Researcher: The target is a KH domain-containing protein from Candidatus Saccharibacteria, possibly just one domain of it, and the design is a 68-residue minibinder.

Target sequence: MERENRGPQLILSRGNEAFVEYLFRQEVPELETGAVEIKAIAREAGRRTKLAVASAVPGVDPVGTFVGGHGTRVQAVMNEIGDQEKIDIVTYDESVEQFIKNALSPAEILKVEISAKEKRAKVFVSEDQQSIAIGRGGQNVRLASRLTGYELDIEQGTPATQKADKPKKNIEDSLFSAIEESGEE

Starting design: QPYNFYPNFKDFKGFIEFMRELFRRYKKAKNEEDKADYAFDILWYYKMFYKFYDRKELKKELRKLIKQ

A model of the two together, with the target as the first chain:
Amino acid sequence: MERENRGPQLILSRGNEAFVEYLFRQEVPELETGAVEIKAIAREAGRRTKLAVASAVPGVDPVGTFVGGHGTRVQAVMNEIGDQEKIDIVTYDESVEQFIKNALSPAEILKVEISAKEKRAKVFVSEDQQSIAIGRGGQNVRLASRLTGYELDIEQGTPATQKADKPKKNIEDSLFSAIEESGEE
Amino acid sequence: QPYNFYPNFKDFKGFIEFMRELFRRYKKAKNEEDKADYAFDILWYYKMFYKFYDRKELKKELRKLIKQ
Repeated sequence: MERENRGPQLILSRGNEAFVEYLFRQEVPELETGAVEIKAIAREAGRRTKLAVASAVPGVDPVGTFVGGHGTRVQAVMNEIGDQEKIDIVTYDESVEQFIKNALSPAEILKVEISAKEKRAKVFVSEDQQSIAIGRGGQNVRLASRLTGYELDIEQGTPATQKADKPKKNIEDSLFSAIEESGEE
Repeated sequence: QPYNFYPNFKDFKGFIEFMRELFRRYKKAKNEEDKADYAFDILWYYKMFYKFYDRKELKKELRKLIKQ
């Protein structure tokens, strides 16, 4: 789709998703070859963008491809956008449940209950993850909702075990879990 | 505090110094929203960048920051 033919200069709105996609196309040659794809974008200009990506090539890590070595690719895009807006790059997944989990990164999700007819989902998290899943001013859950196309409701606990007072608190526990899960024991 | 959190980390040391500042802010935060915001960023930066550094060194340094 042609946007604007050239007037005297190319004009892109810095406040929409197309600008972010344009910047990544400059930084990620794999987009031009089709080895990776942008599947969805959700943006709150000046604050945060979520980008869902996929690989068309087995063995290629699409998130790593967009991030670049030492984060150089995503940092170049963030520099061009402005140093307050952050970019979450997450993996697209054909499973709506898994895509919702990925979209709410970095929050750890216990369970997702899909109401596909209504395009709604209940997302269950532990107490220490609720603020992370929601994000400042609801930003994380709102962007994840736009990214996935589902209205997301964040709940504590699970439907089966919502009665337990679990003393699971701080960032230390979450970071510890993430470190242990990164593939090396 | 102004929230211009664009890190200029070119190497492991720079990344760890950035994470140390996030942990300091997290621990100093007075209200729930600010504390959650710093926790979000700590986890986000870890998940975005951990694969670019030696895992043993990263785990070692982050454990130090957690203990503080």

How does it sit?

Modeller: Binder helix 2 makes most of the contacts. Its Phe40 and Trp44 lie against target Pro106, its acidic residues pair with target Arg48, Lys86 and Arg136, and its Phe49 and Phe52 cover target Val67 and the loop that follows. All three binder helices meet the target helix bearing Ile171, Leu175 and Ile179. The structures are computed rather than measured, as is every verdict on whether a mutation helps or hurts binding.

Researcher: What does Y53H do?

Modeller: It is predicted to weaken binding. Binder Tyr53, in a loop, rests against target His70, whereas the smaller histidine finds no steady partner. Binder Tyr6 also loses target Met78 and Asn79. The start remains the working design.

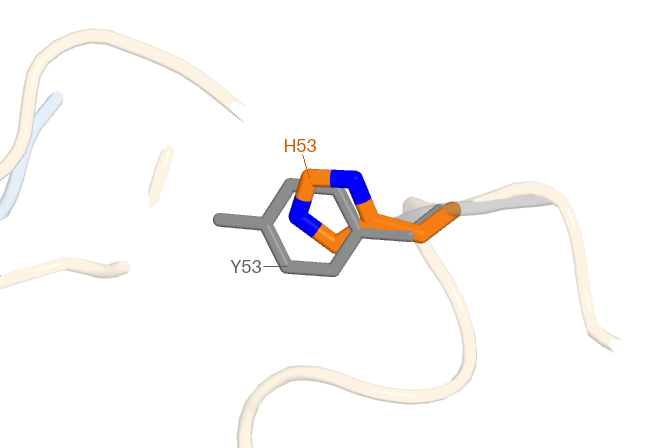
Y53H, with the old binder laid onto the new pose, the old side chain gray and the new orange; target residues, blue in close-ups, are too distant to be drawn here. Here and below, any dashes link polar atoms that lie close in one sampled model; the description keeps to bonds found in a majority of the models.

Researcher: And W44M, in helix 2?

Modeller: It outperforms the start in silico and becomes the working design. Tryptophan contacts target Ile87, Asp88 and Pro106 and hydrogen-bonds to Asp88; methionine only lies against Asp88. Meanwhile binder Phe9 reaches target His70, and binder Phe52 reaches target Gly64. A flexible side chain may let the binder settle better, though the contacts alone don't explain the gain.

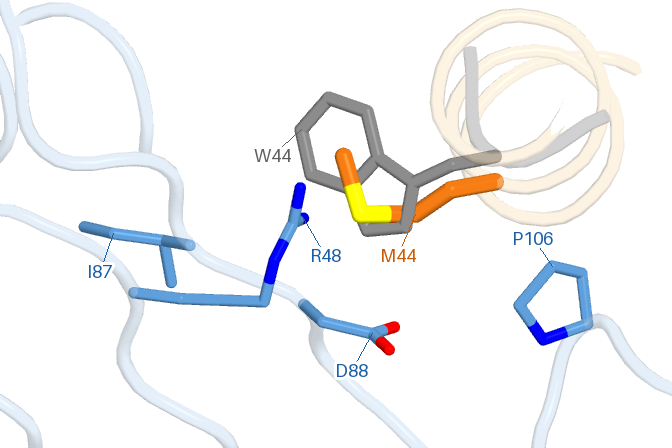
W44M beside target Arg48, Ile87, Asp88 and Pro106.

Researcher: What about F40H/Y45F?

Modeller: The pair is predicted to strengthen binding and is carried forward. Binder His40 keeps phenylalanine's contacts with target Arg48, Pro106 and Asn140, gives up Ile132, and adds hydrogen bonds to Arg48 and Asp88. A polar ring plausibly suits these charged neighbours. Binder Tyr45 only grazes target Met78 and Lys86, and Phe45 has no steady contact, but this trial cannot separate the mutations.

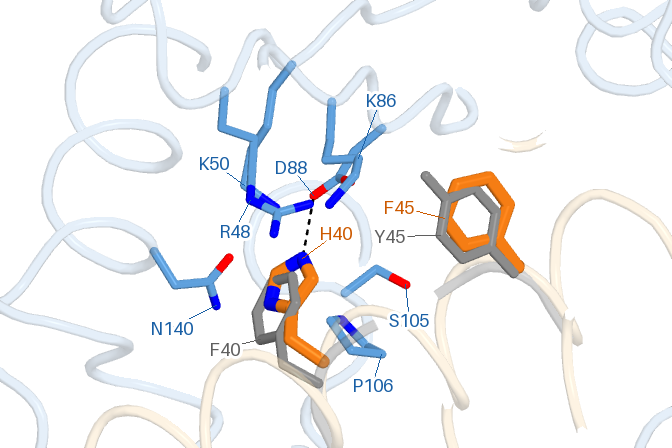
F40H/Y45F with target Arg48, Lys86, Asp88, Pro106 and Asn140.

Researcher: How does M48Y/R63K fare?

Modeller: It underperforms in silico, so the working design stands. Binder Met48 nestles against target Val67, Asp88 and Ile89. Tyrosine loses Asp88 but hydrogen-bonds to the backbone of Ile87 and Ile89. In helix 3, binder Lys63 keeps target Phe176 without arginine's salt bridge to Glu180. Binder Lys47, Phe49 and Phe52 also shed contacts, so the ring may be crowding the interface.

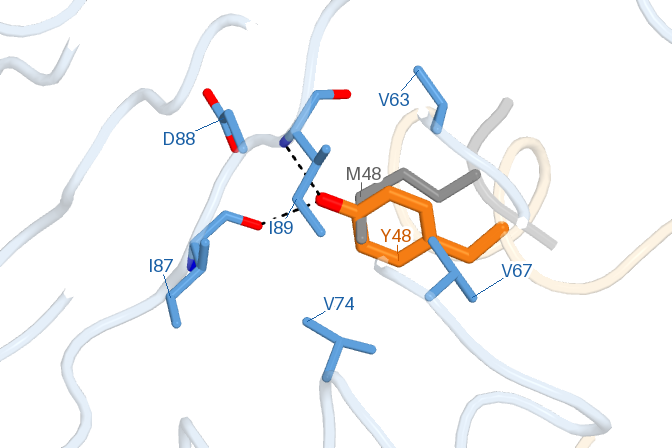
M48Y among target Val67, Ile87, Asp88 and Ile89.

Researcher: And Y46V/Y50K?

Modeller: Binding is predicted to strengthen, making this the working design. Binder Val46 retains target Leu175 and Ile179 but drops tyrosine's contact with Ala178 and hydrogen bond to Ser182. Binder Lys50 trades target Ser182 for Ile179 and a hydrogen bond to the Ala178 backbone. Binder Lys47 gains a salt bridge to target Glu181. Less bulk and more positive charge may together suit this acidic helix.

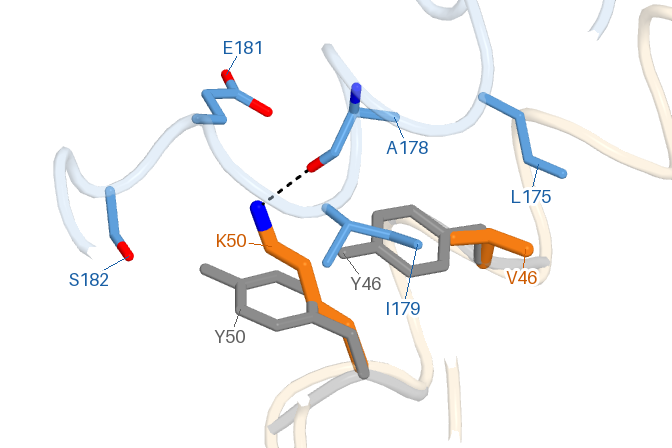
Y46V/Y50K along target Leu175, Ala178, Ile179, Glu181 and Ser182.

Researcher: What happens with M48F/K59H?

Modeller: It underperforms the working design in silico by a wide margin. Binder Phe48 touches the same target residues as methionine. In helix 3, binder Lys59 lies along target Phe176 and Ile179 and pairs with Glu180, while histidine merely brushes Glu180. That loss, a rigid ring at position 48, or both could be responsible.

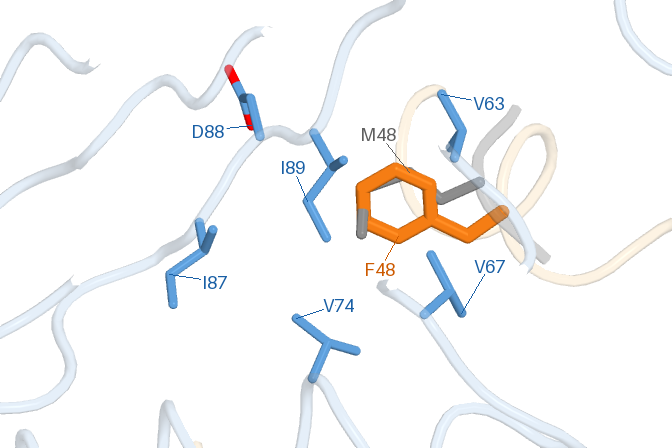
M48F facing target Val67, Asp88 and Ile89.

Researcher: What about F9L/A36I?

Modeller: Predicted binding is essentially unchanged, and neither is kept. Binder Leu9 loses target Gly71 but preserves the backbone hydrogen bond to Gln75, which needs no particular side chain. In helix 2, binder Ile36 adds target Gly135 to alanine's contact with Ser131, without evident benefit.

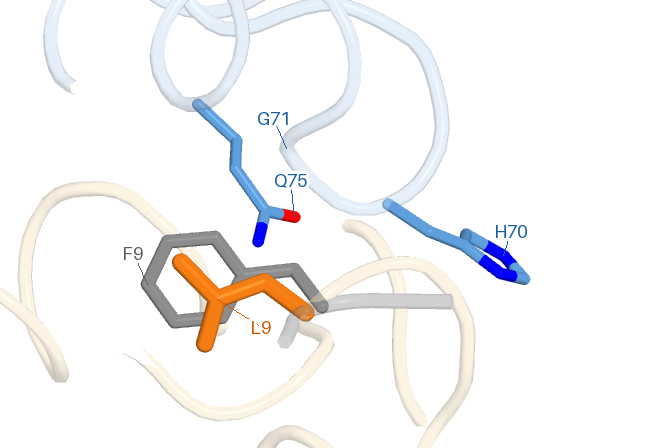
F9L near target His70, Gly71 and Gln75.

Researcher: And F12Y/E33Y?

Modeller: This pair is predicted to weaken binding and is dropped. In helix 1, binder position 12 goes from no steady contact to grazing target His70. Binder Tyr33 still leans on target Arg136 but lacks glutamate's hydrogen bond to the Gly137 backbone. An acid may be the better neighbour for that arginine.

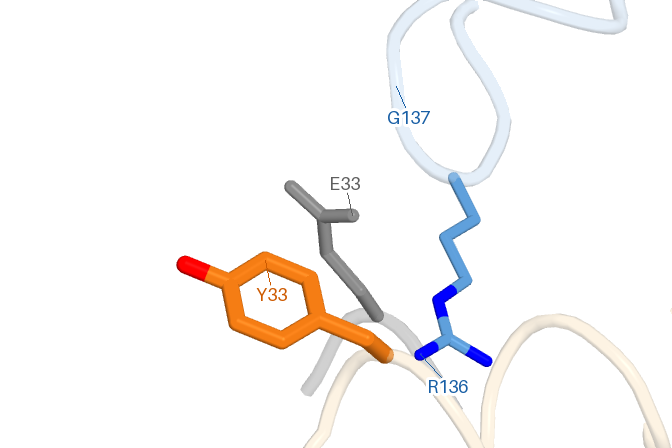
E33Y beside target Arg136 and Gly137.

Researcher: What does H40K/F52Q do?

Modeller: It underperforms badly in silico and is discarded. No reliable pose emerges, so the new contacts are unknown. Lysine would bring positive charge close to target Arg48, where binder His40 hydrogen-bonds, and glutamine removes the ring covering target Gly64, Val67, Gly68 and Gly69. Either could be costly.

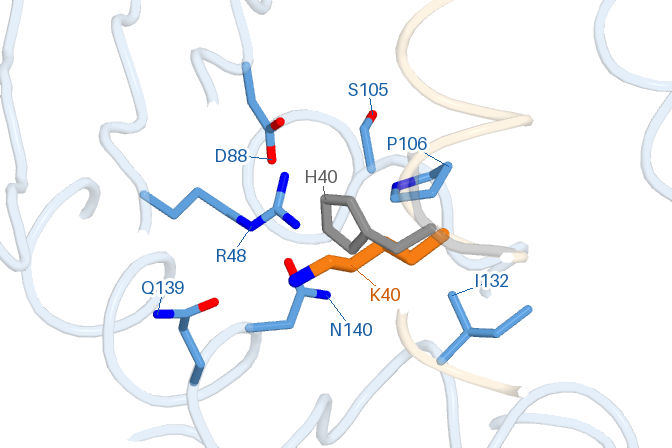
H40K, with the variant laid onto the earlier design's pose, near target Arg48, Asp88, Pro106 and Asn140.

Researcher: How about Y6E/H40F?

Modeller: The working design stays, since these are predicted to weaken binding. Binder position 6, in a loop, skims target Asp83 either way, though glutamate puts like charges together. Binder Phe40 regains target Ile132 but forfeits the hydrogen bonds to Arg48 and Asp88, a plausible cause.

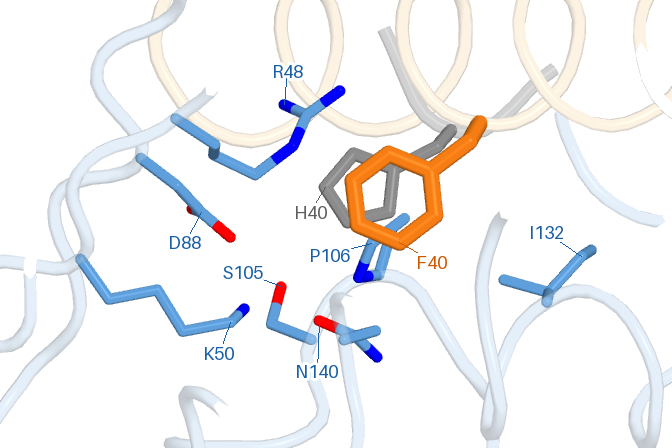
H40F among target Arg48, Asp88, Pro106, Ile132 and Asn140.

Researcher: And Y6K alone?

Modeller: It performs about the same in silico and is not adopted. Tyrosine's faint contacts with target Asn79 and Asp83 vanish, and lysine forms no steady replacement. This position appears to contribute little to the working design.

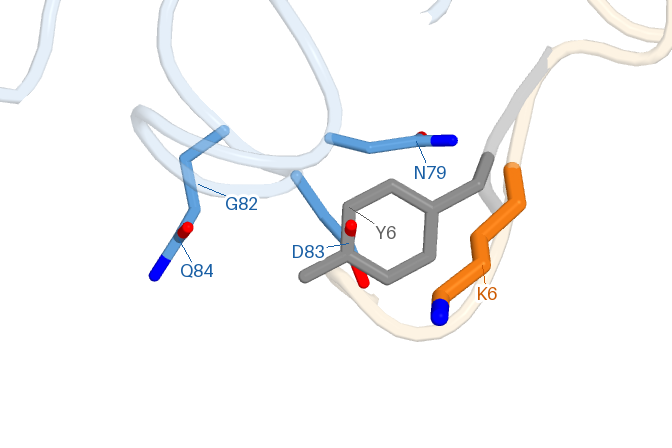
Y6K near target Asn79, Asp83 and Gln84.

Researcher: What about F9L/F45Q?

Modeller: Predicted binding holds roughly level, so the working design is unchanged. Binder Leu9 now only skims target His70, Gly71 and Gln75, without the backbone hydrogen bond. Binder Phe45 has come to rest on target Met78, a contact glutamine loses. Neither ring seems essential.

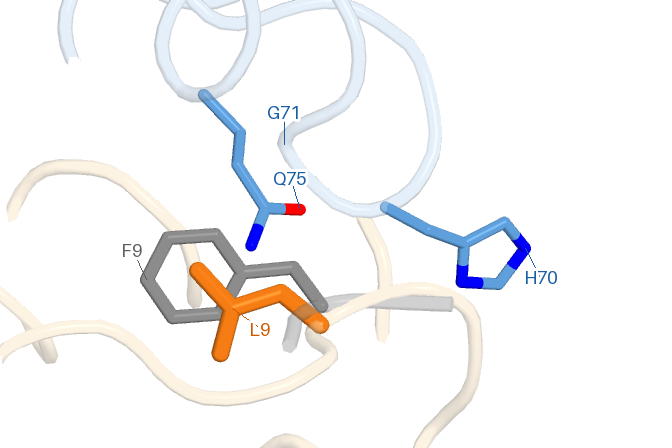
F9L beside target His70, Gly71 and Gln75.

Researcher: And Y53P?

Modeller: It underperforms in silico and is set aside. Both residues hardly reach target His70, but binder Val46 and Lys50 lose target Ile179, and Lys50 also loses its hydrogen bond to Ala178. Proline's constrained backbone may shift the neighbouring end of helix 2.

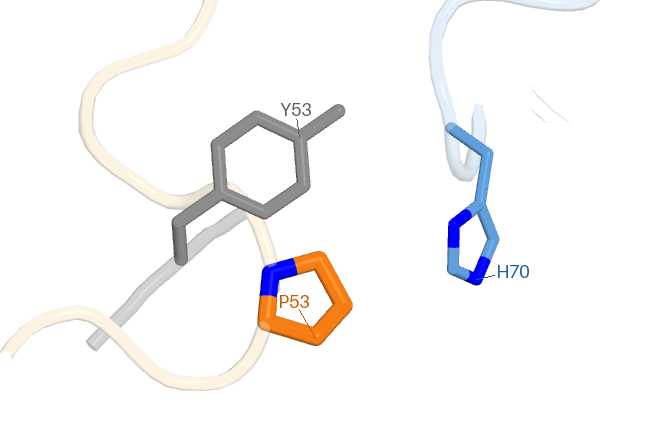
Y53P near target His70.

Researcher: How does F52L/K59I compare?

Modeller: It roughly ties in silico and is not carried forward. Binder Leu52 swaps phenylalanine's broad cover of target Gly64 and Val67 through Gly69 for His70. Binder Ile59 keeps target Phe176 and Ile179 but loses Glu180, while binder Arg63 pairs with target Glu172. Nonpolar contact at position 59 may therefore matter more than its salt bridge.

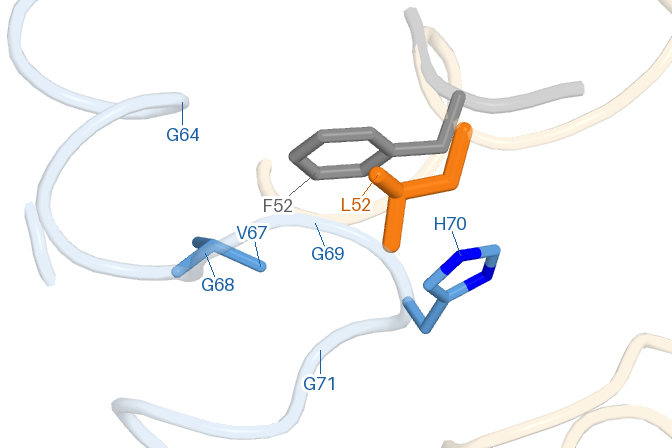
F52L along target Gly64 and Val67 through Gly71.

Researcher: What about H40F/F49M?

Modeller: Together they are predicted to weaken binding, so neither stays. Binder Phe40 again lacks the hydrogen bonds to target Arg48 and Asp88. Binder Met49 keeps target Gly71 and touches His70, but leaves Val67 and Val74, which phenylalanine covers. Both losses may count.

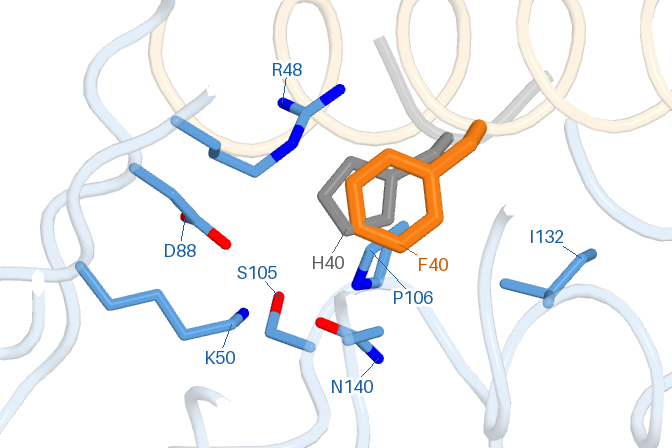
H40F facing target Arg48, Asp88, Pro106 and Ile132.

Researcher: And L43I/M48T?

Modeller: This variant underperforms the working design in silico. Binder Ile43 retains leucine's contacts with target Pro106, Ser174 and Leu175, adding Ala178. Binder Thr48 reaches only target Val67, losing Asp88 and Ile89. Threonine may be too short, and both new residues are beta-branched, which helices tend to disfavor.

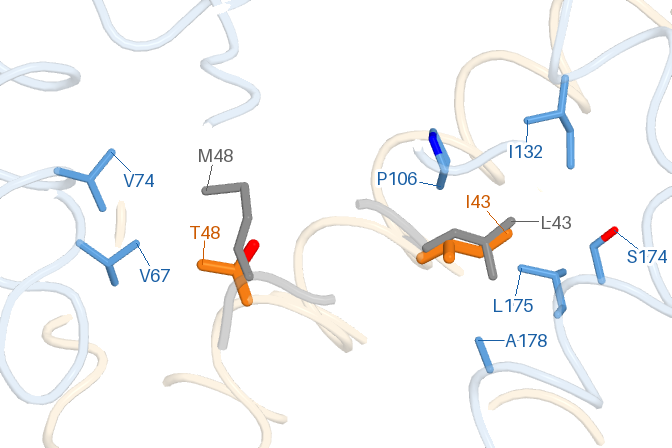
L43I/M48T with target Val67, Pro106, Ser174, Leu175 and Ala178.

Researcher: Which design is best overall?

Modeller: The one carrying F40H/W44M/Y45F/Y46V/Y50K, which far outperforms the start in silico and has a confidently predicted interface.

Final design: QPYNFYPNFKDFKGFIEFMRELFRRYKKAKNEEDKADYAHDILMFVKMFKKFYDRKELKKELRKLIKQ

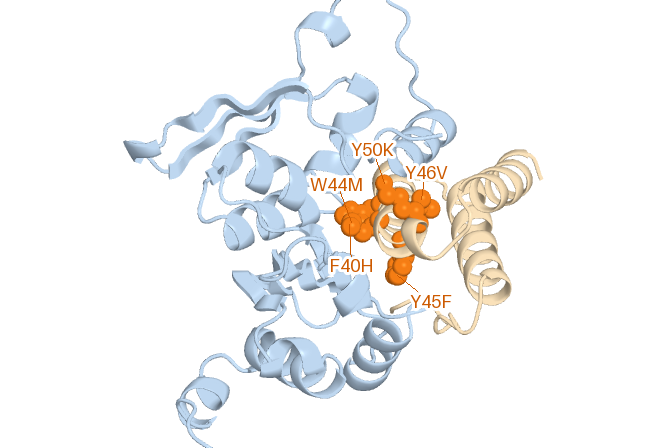
The whole final complex, with the target pale blue, the binder pale orange and side chains that differ from the start as orange spheres.

Researcher: What does this target want from a binder?

Modeller: The predictions favor an interface carried by binder helix 2: histidine at 40 to hydrogen-bond with target Arg48 and Asp88, flexible methionines at 44 and 48 against the target's Asp88 strand, and phenylalanine at 49 over target Val67 and Val74. Binder acids at 33, 34 and 37 suit target Arg136. Along the target's Leu175 and Ile179 helix, the predictions favor compact Val46 together with Lys50 on the binder, and lysine or isoleucine at binder position 59.

They argue against phenylalanine or lysine at binder position 40, rings or threonine at 48, and histidine or proline at 53, although the evidence at 40 and 48 comes entirely from paired mutations. Binder positions 6, 9 and 45 look more forgiving.